# Fitting a nanobody to a lysine-rich surface of MtnN

The site on MtnN, the 5'-methylthioadenosine/S-adenosylhomocysteine nucleosidase of Buchnera aphidicola subsp. Baizongia pistaciae, posed a problem of mixed chemistry. Aromatic and aliphatic side chains, which favor burial, lay among lysines and asparagines, which need water or polar partners. A nanobody had to accommodate both. All structures and binding effects described here were computed, not measured.

Target sequence: MKKEIKKNYRIGIIAALQQEVQILFNKLKNYKINKISNITFYIGNIHNIHVVLAKSGVGKVFSGITCALLLQKYKVKFIINIGSAGSLNKNLKPGSIIIPTNVCYHDVNLTAFGYSIGQIKNCPKTFLSNTLMLKLTEKYLFENKIKYQKKLMISGDIFIDTCEKKSLLKKRFPKAIAVDMEAAAIAHVCYQFNIPILIIKSISDSSDINAADNFKYFINLASKNSSLVTINVLQTLFKNTKNILFDNNNRC

Starting nanobody: EVQLLESGGGEVQPGGSLRLSCAASGFTFSSYYISWYRQAPGKQREWVSTITSGGSTNYAESVKGRFTISRDNAKNTLYLQMSSLRAEDTAVYYCARHYDLSSGEYYDFDYWGQGTLVTVKP

Modelled complex:
């Protein structure tokens, strides 16, 4: 037994940089462009899915504002955060795929008030990715022999480019495999509005002394890989949405 | 099946030179970013150099000016020309392919070949 796809089901896709959105923008059909302040939104369709693609700018505030506008102005029902990340694992190479199960901040310290390192007041220790979308993404990756990792990713307004900073993060967050500057803020906004999130990142650097050069050199590869996984996830979601038996797992 | 086979390592005196090779098979070599990494005893594996599919190169600061990465797409071979070698260059050297999902050839995410040992003796 099958149900029809809702016409107004919208997915918001956020990345920080033009390189990170460009491939998805090139796939967007019948689009229009809207600017709110300095944030650009591209509204259209990918694989017959209604998509609002946003270039947020770098960091927690830019990504948080952009996510809130996606949820309240454009009424999106699901958020996908894409782009690049620095590696904290010794075996991850640039181009590797990461689909975090959970994210938290690395530059928040409220331990003086009894919270865990990285925990925001009145929030969980980590923000969770949507379980059903993780399983759907894993199925796509497995069936296509695409290797990936899923674990904790951490975010903060610091580009990690020294062995000292990297070592400190690995000590404080031993389960973290990658670091970025946006994902925890986006997930935090989604938590506040009870909206499911999926995070798809590709490694651009190793968060060490070579990180800036690696980022410049690998950003296009990381952007391509994260975008290609996302495009295929959207196609799989379209097929499942046509069945309308898709279960939206809102973790509380 | 993807294979990367490193060779050309050996013992050398400080200030000496070596040329490492990495023979590639089982994939469209010309379409991929390929890198050299190295691992000294008791240390983490570190990036040394990368060459893109388009032939652009980049180097870790510790080897810049002393090492040259190149590729021969007709022979499916990656090279690392090392000169002015120092004791701190002593390591096992690995070549590695980076995932490029547009190629459809991405099965060997975590493959690190056997490596080739470079020893710089005092």
């Amino acid at each position: 037994m099958k149900k029809e796809i809702k016409k107004n089901y919208r997915i918001g896709i956020i990345a920080a940089l033009q390189q990170e959105v460009q491939i998805l923008f090139n796939k967007l059909k019948n689009y229009k462009i809207n600017k709110i302040s300095n944030i650009t939104f591209y509204i259209g369709n990918i694989h017959n899915i209604h998509v609002v693609l946003a270039k947020s700018g770098v960091g927690k505030v830019f990504s948080g504002i952009t996510c809130a506008l996606l949820l309240q102005k454009y009424k999106v029902k699901f958020i996908i955060n894409i782009g690049s990340a620095g590696s904290l694992n010794k075996n991850l190479k640039p181009g590797s795929i990461i689909i975090p199960t959970n994210v938290c901040y690395h530059d928040v310290n409220l331990t003086a008030f009894g919270y865990s390192i990285g925990q925001i007041k009145n929030c969980p220790k980590t923000f969770l990715s949507n379980t059903l979308m993780l399983k759907l993404t894993e199925k796509y990756l497995f069936e296509n022999k695409i290797k990936y990792q899923k674990k904790l990713m951490i975010s903060g307004d610091i580009f990690i480019d020294t062995c000292e900073k990297k070592s400190l993060l690995k000590k404080r967050f031993p389960k973290a495999i990658a670091v970025d500057m946006e994902a925890a803020a986006i997930a935090h906004v989604c938590y506040q509005f009870n909206i499911p999130i999926l995070i798809i990142k590709s490694i651009s650097d190793s968060s060490d002394i070579n990180a800036a050069d690696n980022f410049k050199y690998f950003i296009n590869l990381a952007s391509k890989n994260s975008s290609l996984v996302t495009i295929n996830v959207l196609q799989t979601l379209f097929k499942n949405t046509k069945n309308i038996l898709f279960d939206n797992n809102n973790r509380c | 099946e993807v294979q990367l086979l490193e060779s050309g390592g050996g013992e050398v005196q400080p200030g000496g030179s070596l040329r490492l090779s990495c023979a590639a098979s089982g994939f469209t070599f010309s379409s991929y970013y390929i890198s050299w990494y190295r691992q000294a005893p008791g240390k983490q594996r570190e990036w040394v150099s990368t060459i893109t599919s388009g032939g652009s190169t980049n180097y870790a600061e510790s080897v810049k000016g002393r090492f040259t990465i190149s590729r021969d797409n007709a022979k499916n071979t990656l090279y690392l020309q090392m000169s002015s070698l120092r004791a701190e260059d002593t390591a096992v050297y690995y070549c590695a392919r980076h995932y490029d999902l547009s190629s459809g050839e991405y099965y060997d995410f975590d493959y690190w070949g056997q490596g080739t040992l470079v020893t710089v003796k005092p």

Residues are numbered sequentially along each chain, not by an antibody scheme. Each step edited the incumbent, the best design up to that point.

## Around CDR1 and the base of CDR3

The first step combined Ser31Asp and Ile34Met, at CDR1 positions with no steady hold on the target. The pair was predicted to be severely damaging. No reliable binding pose emerged, leaving no contacts to explain the loss.

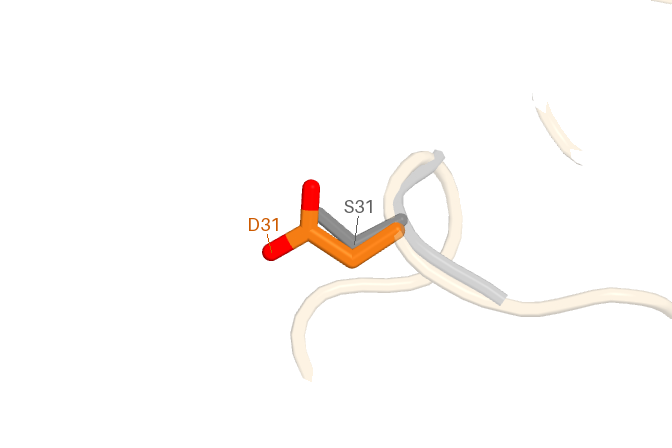
Ser31Asp, with the old binder overlaid on the new pose; close-ups show old side chains in gray, new ones in orange and any target residues in blue. The close-ups each come from a single predicted structure, whose polar contacts are dashed; the text goes by what most predictions agree on, which may be fewer bonds.

Next came Thr57His and Phe109Gln. In CDR2, Thr57 had grazed target Tyr217, while Phe109 in CDR3 had rested against target Ser96 and Lys147 and hydrogen-bonded through its backbone to Lys93. This step was also predicted to be highly damaging, and the complex could not be modelled confidently. Losing the ring may have mattered, but neither edit was tested alone.

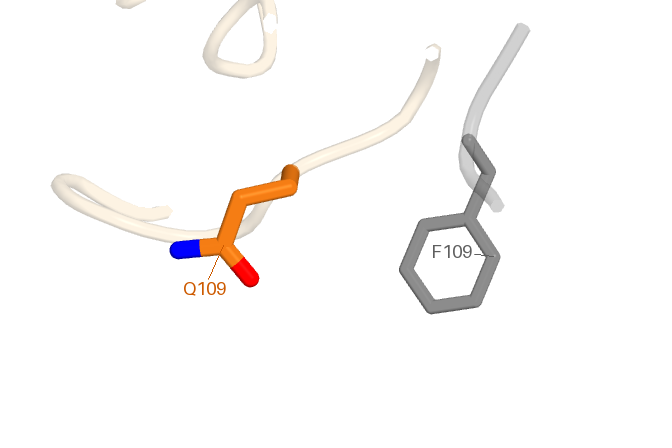
Phe109Gln, with the old binder overlaid on the new pose.

The third step paired Ile34Met with Arg97Ala. Binder Ile34 had no lasting target contact, and Arg97 only brushed target Lys93. Predicted to be strongly advantageous, this design became the incumbent. Neither new side chain gained a contact, and binder Phe109 lost its packing on target Ser96 and Lys147. Removing a positive charge near a lysine plausibly eased repulsion, although a contribution from Met34 could not be excluded.

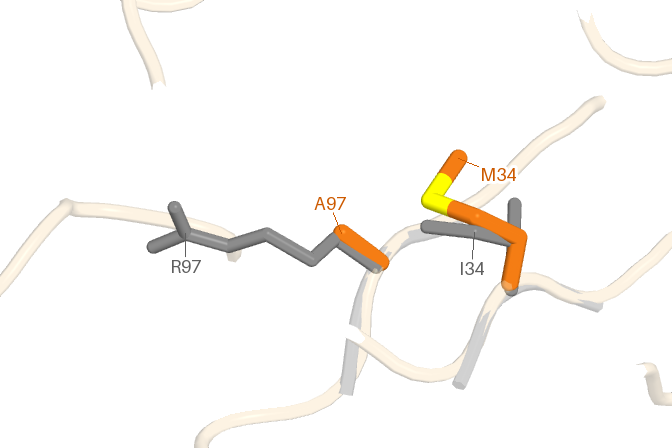
Arg97Ala and Ile34Met, with no target residue near enough to draw.

## The aliphatic patch and the aromatic pair

Ala97Thr was then tried with Leu101Phe. Binder Ala97 had just reached target Lys93, and Leu101 had nestled against target Ile146, Asn225 and Leu228, its backbone bonded to Asn225. The edits were predicted to be tolerated, with no net change, so the incumbent stayed. Thr97 formed a backbone hydrogen bond to Lys93, and Phe101 additionally reached target Ile97 and Val229, but binder Ser102 lost its hydrogen bond to target Lys224. Gains and losses may have cancelled.

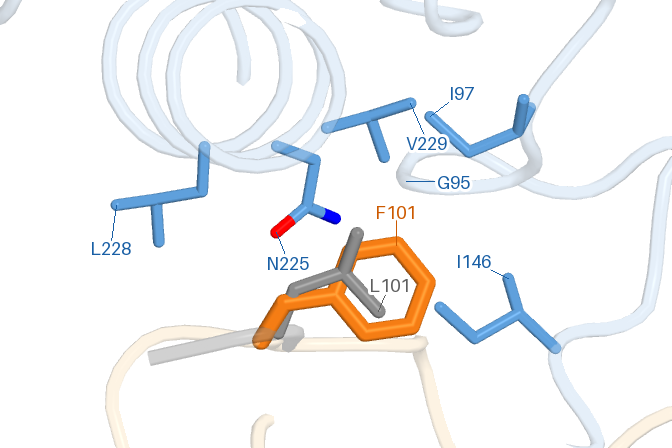
Leu101Phe among target Ile97, Ile146, Asn225, Leu228 and Val229.

The fifth step joined Ala97Thr, beside target Lys93, to Thr50Val, where the threonine had leaned on target Tyr217 and Phe218. This combination was predicted to be tolerated without benefit and was not kept. Val50 touched only Phe218, while Thr97 again made its backbone bond, suggesting another even trade.

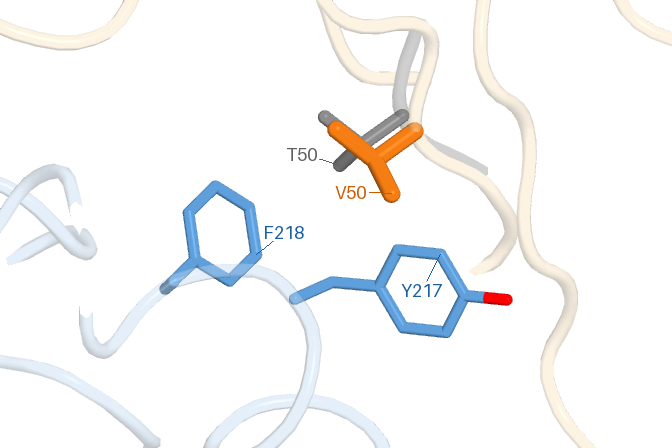
Thr50Val beside target Tyr217 and Phe218.

Thr50Val was then made alone, exchanging a hydroxyl for a methyl against the same two rings. It was predicted to be slightly damaging. The contact with target Tyr217 again disappeared, a likely source of the cost. Comparison with the fifth step implied that binder Thr97 had supplied a little compensation.

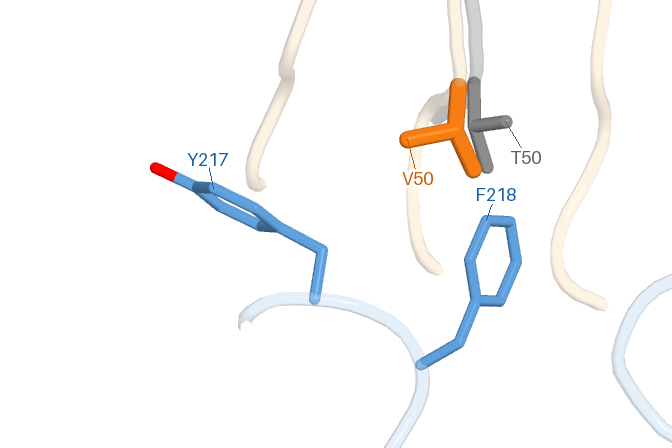
Thr50Val as a single edit, with target Tyr217 and Phe218.

## CDR3 and the target's lysines

Asp108His accompanied Ala97Thr in the seventh step. Binder Asp108 had packed against target Lys147 and formed a salt bridge with it, whereas Ala97 scarcely met Lys93. The result was predicted to be damaging. Thr97 made its usual bond, but His108 found no steady partner. Since Thr97 had been tolerated elsewhere, the broken salt bridge was the likelier cause.

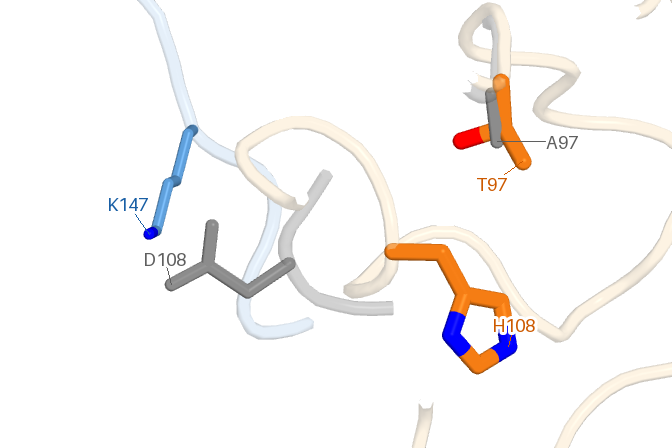
Asp108His and Ala97Thr, with target Lys147.

The eighth step repeated Ala97Thr alongside Ser102Asp, replacing a serine that had touched and hydrogen-bonded to target Lys224. The pair was predicted to be mildly damaging. Asp102 lay against target Lys224 and Leu228 without a hydrogen bond or salt bridge. Thr97 bonded to Lys93, and target Asp213 gained a hydrogen bond from binder Asn58 and was no longer near the like charge of binder Glu61. An unpaired carboxylate beside a leucine may have outweighed those gains.

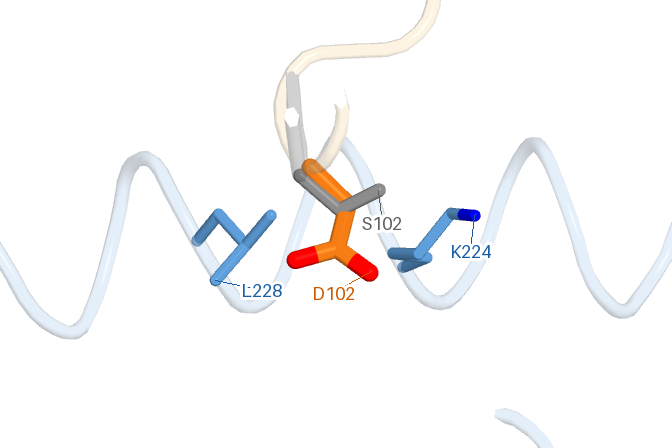
Ser102Asp next to target Lys224 and Leu228.

Thr52Ser, Tyr106Val and Phe109Tyr came together. Binder Thr52 had packing and a backbone bond with target Tyr217, Tyr106 lay on target Asn144 and Ile146, and Phe109 retained only its backbone bond to Lys93. The trio was predicted to be slightly advantageous and was carried forward.

Both backbone bonds survived. Ser52 gave up its packing on Tyr217, which binder Tyr33 now touched, and Val106 met target Lys145 instead. Tyr109 settled against target Ser96 and Lys147 and hydrogen-bonded to the Lys147 backbone. That bond offered a plausible explanation, though the credit could not be divided among the edits.

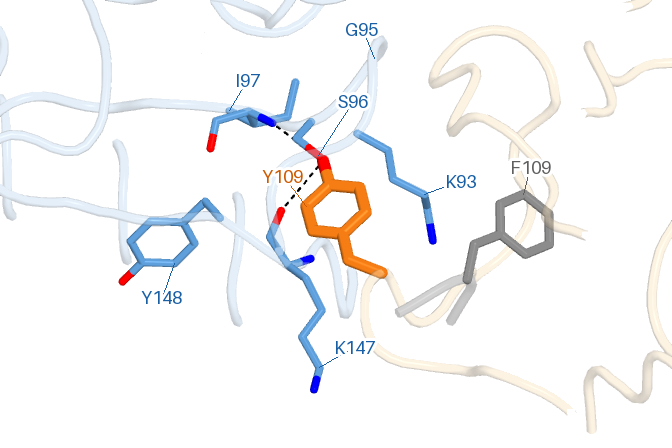
Phe109Tyr with target residues including Lys93, Ser96, Lys147 and Tyr148.

## The Tyr217 helix and the neighboring loops

The tenth step introduced Thr50Met and Thr57Trp. Binder Thr50 had contacted target Tyr217 and Phe218, and Thr57 had skimmed Tyr217. The larger residues were predicted to be tolerated, making no real difference, and were not retained. Met50 touched both rings and Trp57 remained peripheral. Target Tyr217 lost its packing with binder Tyr33 and its bonds to the Ser52 and Ser56 backbones, so the contacts did not explain the even outcome.

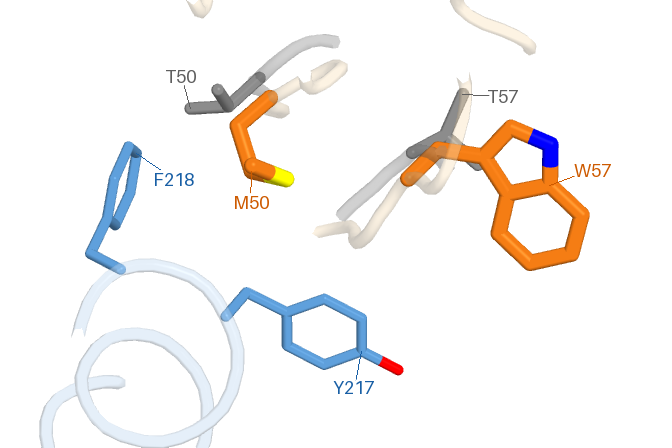
Thr50Met and Thr57Trp near target Tyr217 and Phe218.

Thr50Val, Ala97Ser and Tyr109Met followed. Binder Thr50 had sat on the aromatic pair, Ala97 at the edge of target Lys93, and Tyr109 against target Ser96 and Lys147. This set too was predicted to be tolerated, leaving the incumbent in place. Val50 now reached both rings and Ser97 made a backbone bond to Lys93, while Met109 kept only its own backbone bond to that lysine. Gains elsewhere perhaps balanced the tyrosine's lost contacts.

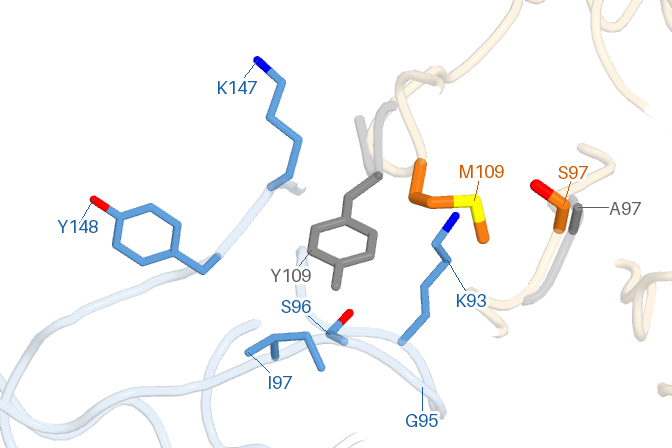
Tyr109Met and Ala97Ser with target residues including Lys93, Ser96 and Lys147.

The twelfth step made Tyr33Ile and Leu101Glu. Binder Tyr33 had pressed on target Tyr217 and Phe218, and Leu101 on target Ile146, Asn225, Leu228 and Val229. Together the edits were predicted to be severely damaging, and no trustworthy pose remained. Placing a charge in an aliphatic patch was probably costly, as removing the aromatic ring may have been, but the effects were not separated.

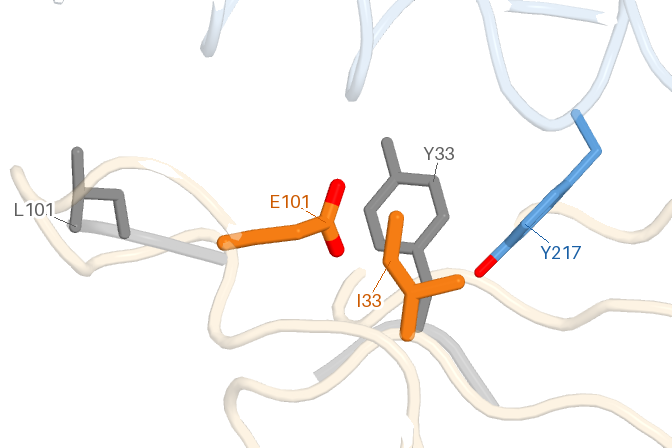
Leu101Glu and Tyr33Ile with target Tyr217, the old binder overlaid on the new pose.

Thr50Val and Ala97Ser returned, this time with Glu105Asp. Binder Thr50 and Ala97 had faced the aromatic pair and Lys93 as before, while Glu105 had no stable target partner. The design was predicted to be slightly advantageous and replaced the incumbent.

Val50 held both rings and Asp105 stayed free. Target Lys93 gained a backbone bond from binder Ser97, packing from His98 and a salt bridge from Asp110. Fuller engagement of this lysine, with binder Tyr109 retained, may have accounted for the gain, although an indirect effect of Asp105 remained possible.

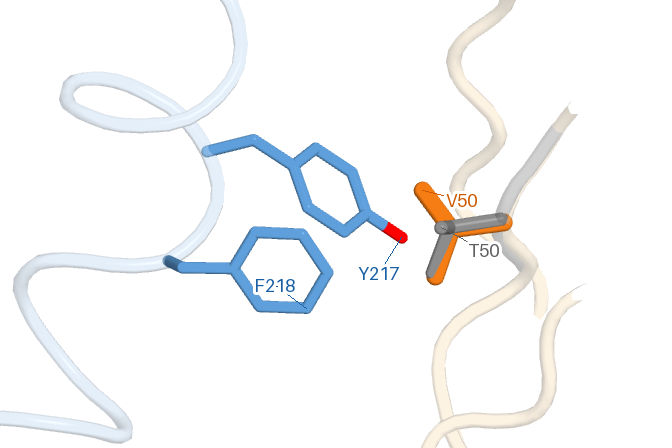
Thr50Val against target Tyr217 and Phe218.

## The helix face at Leu221 and Lys224

Asp100Glu lengthened a binder side chain that had rested on target Leu221 and formed a salt bridge with Lys224. The edit was predicted to be damaging. Glu100 kept the bridge but left Leu221, and target Lys93 lost its packing with binder Ala96 and His98 and its bridge to Asp110. Binder Tyr109 gained packing on target Lys93 and Ser96, and Asn58 bonded to the target Asp213 backbone, apparently without making up the loss. The extra methylene probably shifted how CDR3 sat.

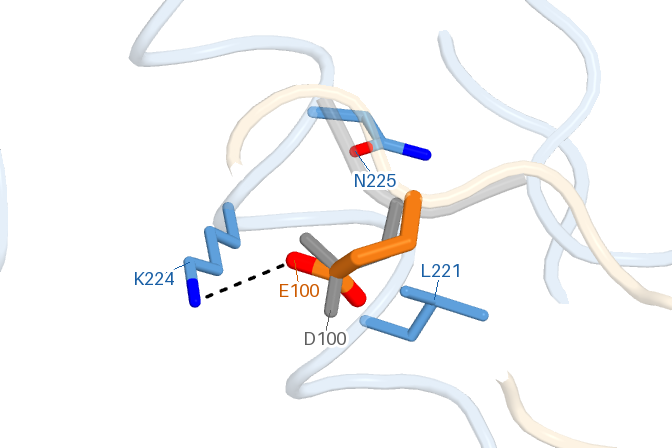
Asp100Glu with target Leu221, Lys224 and Asn225.

## The interface as a whole

The best design came from the thirteenth step. Relative to the start it carried Ile34Met, Thr50Val, Thr52Ser, Arg97Ser, Glu105Asp, Tyr106Val and Phe109Tyr. Together these were predicted to be strongly advantageous, and the interface was modelled with confidence.

Final nanobody: EVQLLESGGGEVQPGGSLRLSCAASGFTFSSYYMSWYRQAPGKQREWVSVISSGGSTNYAESVKGRFTISRDNAKNTLYLQMSSLRAEDTAVYYCASHYDLSSGDVYDYDYWGQGTLVTVKP

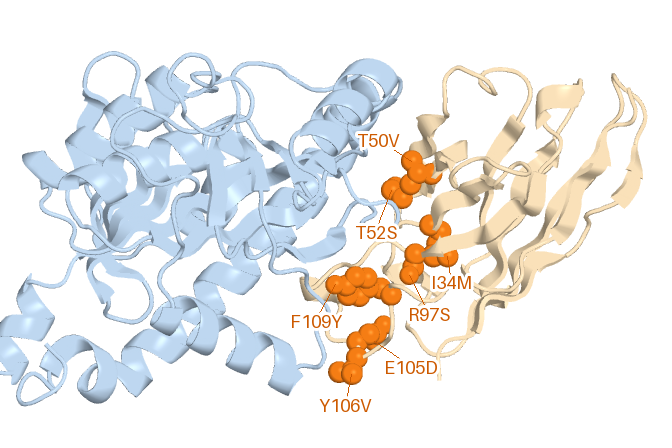
The final complex, with the target in pale blue, the binder in pale orange and side chains that differ from the start as orange spheres.

The predictions favored nonpolar cover for two target patches. Tyr217 and Phe218 were served by binder Tyr33 and, depending on accompanying edits, threonine, valine or methionine at position 50. Target Ile146, Leu228 and Val229 accepted leucine or phenylalanine at binder position 101.

Around the target's lysines, they favored precisely placed polar partners: binder Asp100 and Ser102 for Lys224, Asp108 and Tyr109 for Lys147, and His98, Asp110 and a small neutral residue at position 97 for Lys93.

They argued against lengthening binder Asp100. Less certainly, because the edits came in pairs, they disfavored arginine at binder position 97, histidine at 108, aspartate at 102, and the combinations Ser31Asp with Ile34Met, Thr57His with Phe109Gln, and Tyr33Ile with Leu101Glu. On this surface, negative charge appeared most useful where it could pair with a lysine without disturbing the packing nearby.